# Mutating a minibinder against a putative pre-16S rRNA nuclease

Our starting design is a 94-residue minibinder that lays the side chains of its β-strands against a putative pre-16S rRNA nuclease from Pseudomonadota. All structures and binding effects here are computed, not measured.

Target: MPDNDQATPRTLLAFDFGLRRVGVAVGFPQTGTATPLQTIAWQSYDELWSRIAPLIQEWRPQRLLVGMPNLHSGEKHDLEKPIRRFAAQLEKRFDIATEFVDESYSSRDAEARLREIRRSGRKKKIDKTEIDRLAAALLIEQWMESRPPVSG

Starting design: MRRYIIQMILEDGGRTYMSVLVVDEDEDGNVKKVRAFAKTKLPSPLRTEAFLTELAEKILKLLKERKEDKMKATLRVAGREVTVNILQVQRWER

The two are predicted to dock like this:
Amino acid sequence: MPDNDQATPRTLLAFDFGLRRVGVAVGFPQTGTATPLQTIAWQSYDELWSRIAPLIQEWRPQRLLVGMPNLHSGEKHDLEKPIRRFAAQLEKRFDIATEFVDESYSSRDAEARLREIRRSGRKKKIDKTEIDRLAAALLIEQWMESRPPVSG
Amino acid sequence: MRRYIIQMILEDGGRTYMSVLVVDEDEDGNVKKVRAFAKTKLPSPLRTEAFLTELAEKILKLLKERKEDKMKATLRVAGREVTVNILQVQRWER
């Protein structure tokens, strides 16, 4: 089945999963746009799902992205199992195709971008929740860069 | 309430911007809320609520008049002549 012509998602959400916080961003592949949305602080999985459901309803994404550290290297990471559980539950609960994106580079890039902004004097203090949601947006950018350009 | 997500290229003064408008329209056809996202930051004149609301109103009018969502049109918005190249539209009832 040729999915690329009709299956290119129009709207997607990305998640930078952590055990205490989840960064969320939205993406629009036709314009190559990726925008941080929010960071979800959570203590129980029931709370987490209750906070994600409104985002799914608000944006109606056709694809979900989840950051996975060391995806390309294959090195073990403490968060691998929780991330796989999170992604499996996302797909099961919301019935939306879910993919992994290598998180290692986006987290570094997010932190570097925020430090540069701080050096310029535009922000006085780096907020961890800003890093989380910017990292989610960079996952979208990376996902879009890994695809052939959409020519029409 | 209806929501539109409009992915487009916005052209102003020979410069182009890969842009997304999110527009909420009430049952009477009035634009109630507009949010704009862009691959690069839009310049100040293109970020005002007045500009974005009028732009959204005119784009929605075009979408309702035509059978095809993909289109290119030159519009006068808040005293500026802009060109929109609509690449993709999603819409649904909320």

The binder's I5, V22, F37 and W92 gather around the target's W59, at the end of a helix, while its R3 and R35 form salt bridges with neighbouring E58. Binder Q7, M18 and V20 meet the target's F28–T33 stretch, and binder Q88 and Q90 reach the target's R10.

Each candidate mutates the binder and is compared with the baseline, the best design so far.

## W92F

Following W92F, predicted binding is greatly enhanced. On strand 5, tryptophan packs against the target's W59 and R60; phenylalanine keeps both and adds E58. Binder Q90 and E93 also gain hydrogen bonds to R60. The smaller ring plausibly lets the strand settle more snugly. This candidate becomes the baseline.

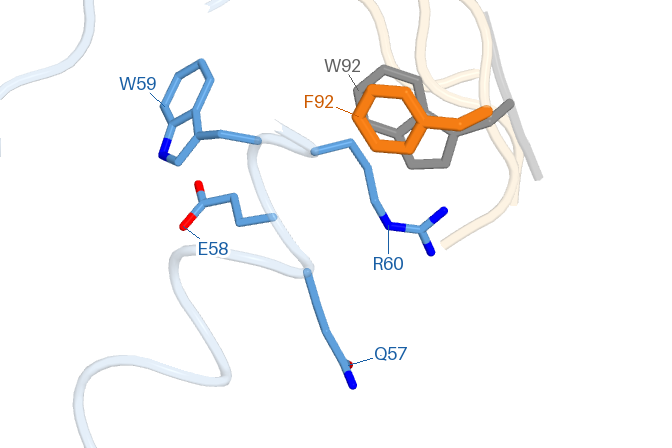
W92F beside target Q57–R60, with the old side chain gray, the new one orange and target residues blue. These views use one predicted model apiece and draw its polar contacts as dashes; a bond that most other predictions lack is treated as absent in the text.

## Q7M+F92L

The model suggests that Q7M+F92L leaves affinity far lower than before, with no dependable bound structure. Methionine cannot reproduce the hydrogen bonds from Q7, on strand 1, to the target backbone at R10, Q30 and T31, and leucine lacks the flat face of F92. Either could be responsible. The baseline stands.

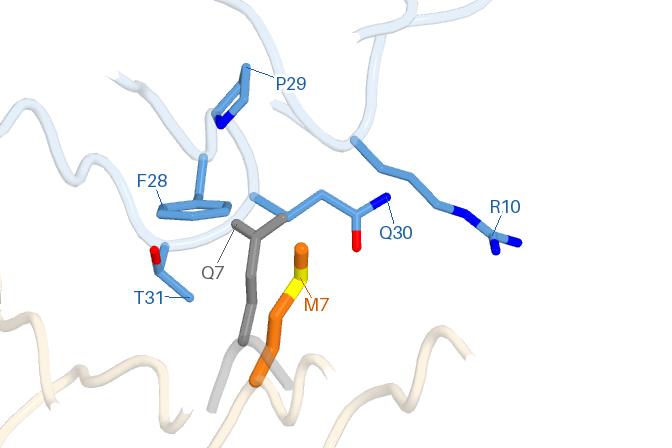
Q7M near target R10 and F28–T31.

## F92H

Let's talk about F92H. It is predicted to hurt binding badly. Histidine keeps the target's R60 but loses E58 and W59, and binder Q7 and Q90 give up hydrogen bonds. A ring alone seems insufficient: this one is probably too small and polar. We keep F92.

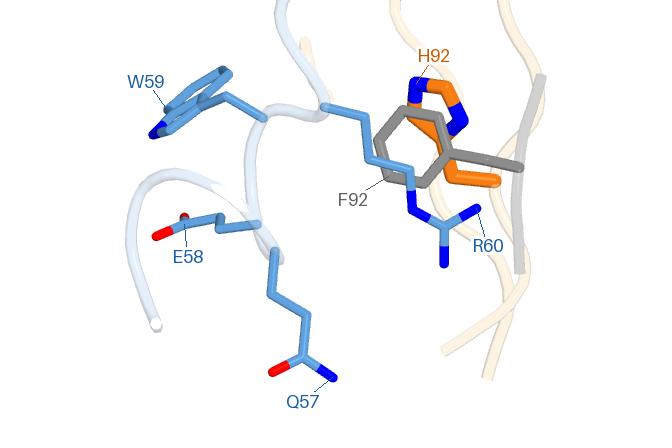
F92H beside target Q57–R60.

## V22A+F92H

With V22A+F92H, modelled binding deteriorates sharply versus the baseline. Alanine on strand 2 still touches the target's W59, as valine does, while H92 again reaches only R60. Since F92H alone is already costly, we learn little about V22A. Neither is kept.

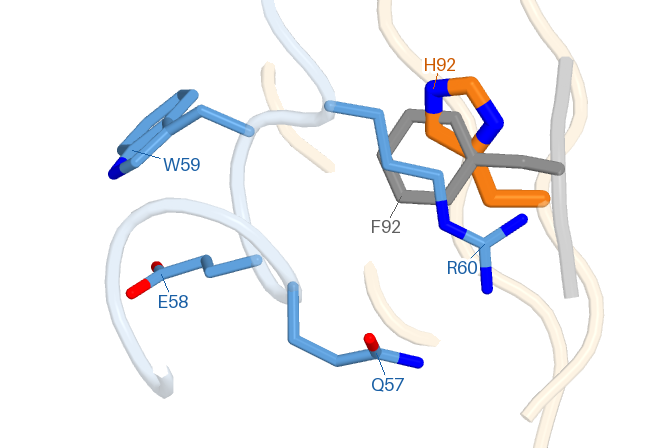
F92H, from the V22A+F92H candidate, beside target Q57–R60.

## L87Y+E93D

Following L87Y+E93D, predicted binding is reduced. Both sit on strand 5. Tyrosine retains leucine's packing on the target's Q30 and adds a hydrogen bond to T31, while D93 preserves the backbone bond to R60. Despite other small gains, binder Q7 loses its hold on Q30, which may outweigh them. The baseline is unchanged.

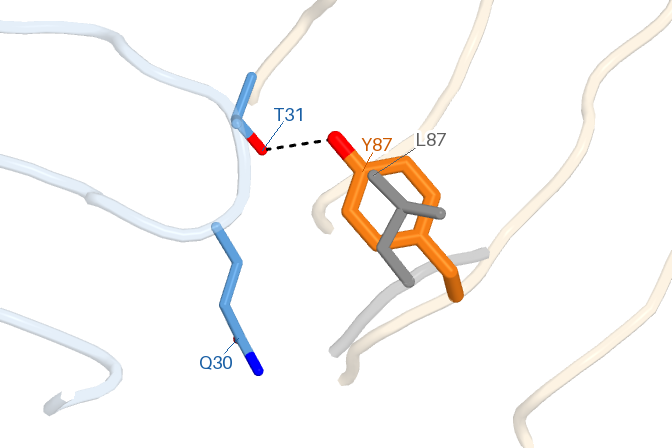
L87Y beside target Q30 and T31.

## F92D

The model suggests that F92D leaves affinity much lower, and it cannot place the binder reliably. Aspartate removes the ring covering the target's E58, W59 and R60 and would bring negative charge near E58, both likely penalties. F92 stays.

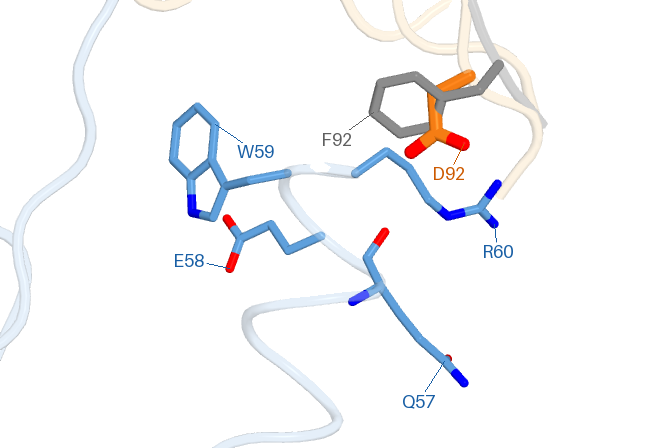
F92D laid onto the earlier design's pose, near target Q57–R60.

## A38M

Next comes A38M, which is expected to weaken binding greatly. On strand 3, either side chain only grazes the target's T33, so the contacts do not explain the loss. Extra bulk might disturb the binder's own packing. We discard it.

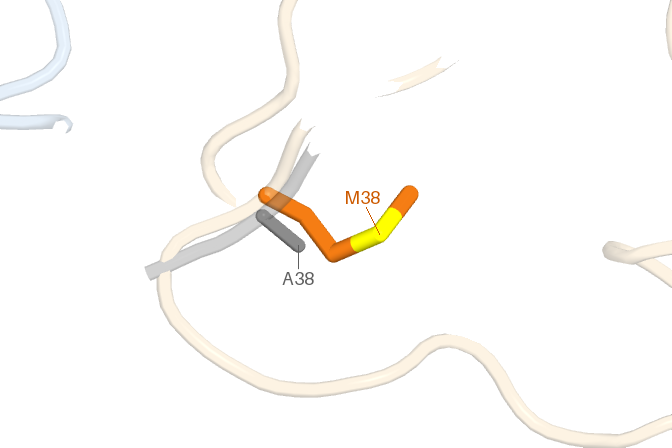
A38M, with no target residue close enough to be drawn.

## I59V+Q88E

With I59V+Q88E, predicted binding improves over the baseline. Binder position 59, in helix 1, has no lasting target contact before or after. On strand 5, glutamate keeps glutamine's packing against the target's R10 and Q30 and adds a salt bridge to R10. That charge pairing is the likelier cause, although neither mutation is tested alone. Both join W92F in the new baseline.

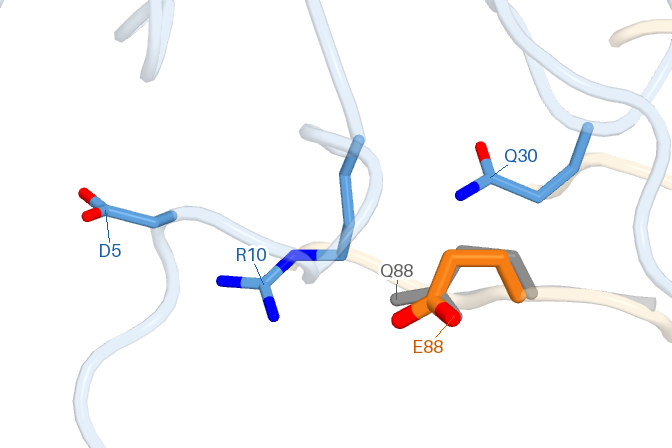
Q88E with target D5, R10 and Q30.

## Q7E+A38G

Following Q7E+A38G, predicted binding drops steeply, and no trustworthy complex emerges. Glutamate matches glutamine's shape but lacks the amide NH₂ that can donate hydrogen bonds to the target's backbone. Glycine at 38, a position that scarcely meets the target, may loosen strand 3. We cannot separate the effects, and keep neither.

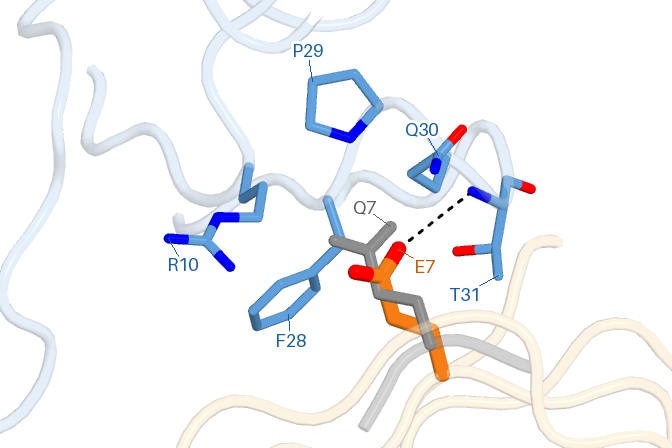
Q7E near target R10 and F28–T31.

## S19V

The model suggests that S19V leaves affinity about where it was. Serine and valine on strand 2 both just brush the target's T31, so there is apparently little to gain or lose. The baseline retains serine.

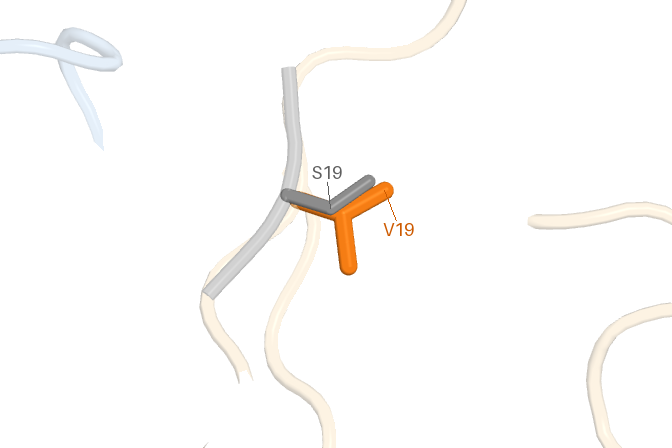
S19V, with no target residue near enough to show.

## M8L+F92R

Consider M8L+F92R. It is predicted to hurt binding severely. Position 8, on strand 1, remains marginal to the target's T31. R92 gains a hydrogen bond to the target's W59 backbone but loses the ring's packing on E58 and W59 and puts positive charge beside R60. Binder R3, V20 and Q90 also lose contacts. Arginine is the likelier culprit, and the pair is dropped.

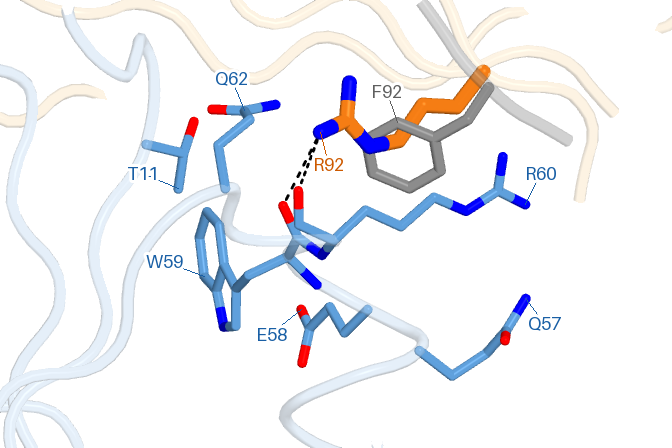
F92R with target T11, Q57–R60 and Q62.

## R3H+Q90D

With R3H+Q90D, computed binding falls far below the baseline. On strand 1, histidine loses arginine's salt bridge and backbone hydrogen bond to the target's E58. On strand 5, D90 gains a salt bridge to the target's R10 but gives up glutamine's hydrogen bonds to T11 and R60. Binder Q7 also releases Q30. The new charge pair seems unable to repay these losses, and the baseline holds.

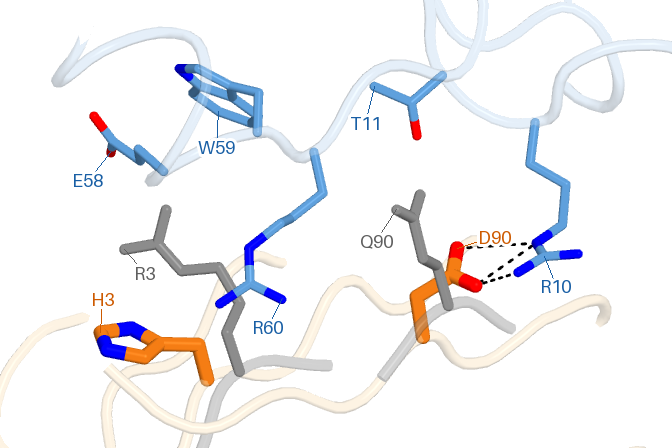
R3H and Q90D with target R10, T11 and E58–R60.

## V22G+F37M

Following V22G+F37M, predicted binding is greatly reduced, and the binder's placement becomes uncertain. In the baseline, V22 and F37 both press on the target's W59, and F37, on strand 3, also meets T35. Removing one side chain and making the other flexible probably undoes this nonpolar cluster. Neither mutation is retained.

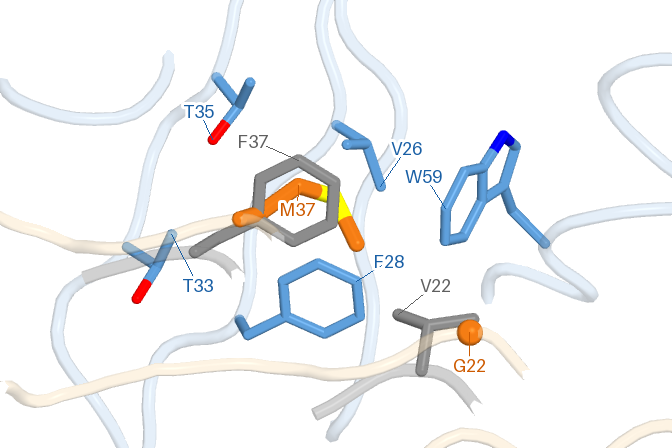
V22G and F37M near target F28, T33, T35 and W59.

## R3W+V89Y

The model suggests that R3W+V89Y leaves affinity far lower. Tryptophan keeps the hydrogen bond to the target's E58 backbone and packs on E58 and R60, but cannot form the salt bridge. Position 89, on strand 5, hardly reaches the target's R10 either way. Binder Q7, Q90 and F92 lose contacts too, so lost charge and added bulk may both matter. The baseline remains.

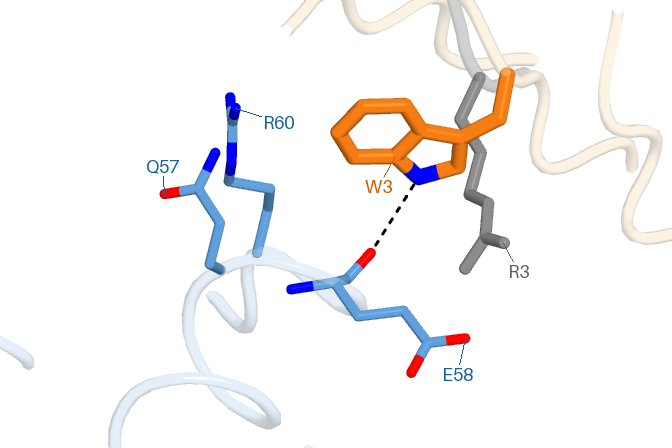
R3W beside target Q57, E58 and R60.

## G13R

Let's turn to G13R. It makes no appreciable difference to predicted binding. This loop position has no persistent target contact as glycine or arginine, so the new charge presumably finds no partner. We keep glycine.

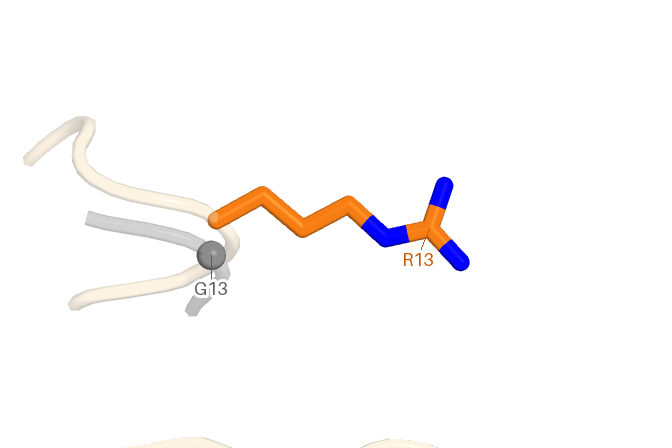
G13R, with no target residue within drawing range.

## Q7G+K39E

With Q7G+K39E, predicted binding deteriorates heavily, and the model offers no convincing complex. Glycine removes the side chain that packs on the target's F28, Q30 and T31 and bonds to its backbone. K39E reverses a loop charge that only skirts the target's T31–T33. Losing Q7 is the more obvious explanation, though it is not isolated. Neither is adopted.

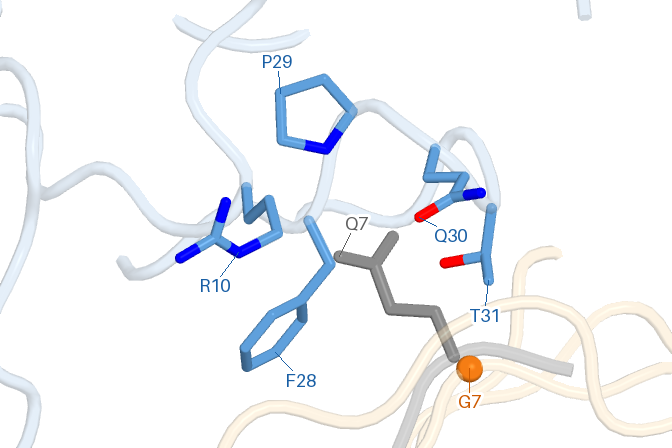
Q7G near target R10 and F28–T31.

## The resulting design

The best design overall carries I59V+Q88E+W92F. It is predicted to bind far better than the starting design, with a confidently modelled interface.

Final design: MRRYIIQMILEDGGRTYMSVLVVDEDEDGNVKKVRAFAKTKLPSPLRTEAFLTELAEKVLKLLKERKEDKMKATLRVAGREVTVNILEVQRFER

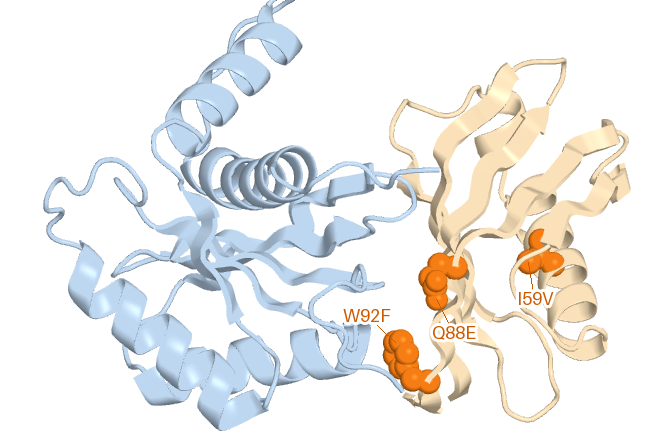
The final complex, target pale blue and binder pale orange, with side chains that differ from the start as orange spheres.

## What this target wants from a binder

The predictions favor nonpolar packing around the target's W59 and F28, supplied by binder I5, V20, V22 and F37. The clearest preference is phenylalanine at binder position 92, against the target's E58–R60. Tryptophan fares much worse there, and histidine and aspartate also fall far short of phenylalanine.

Around this core, they favor matched polar groups: binder R3 and R35 for the target's E58, an acid at 88 for its R10, and glutamines at 7 and 90 for hydrogen bonds to its backbone. Every candidate replacing Q7 loses a reliable pose, although each carries a second mutation, as do all those changing positions 3, 88 or 90.

The predictions discourage charge at binder position 92, methionine at 38, thinning the cluster around the target's W59, and buying a new contact at the expense of established hydrogen bonds. The mutations tried at binder positions 13 and 19 make little predicted difference.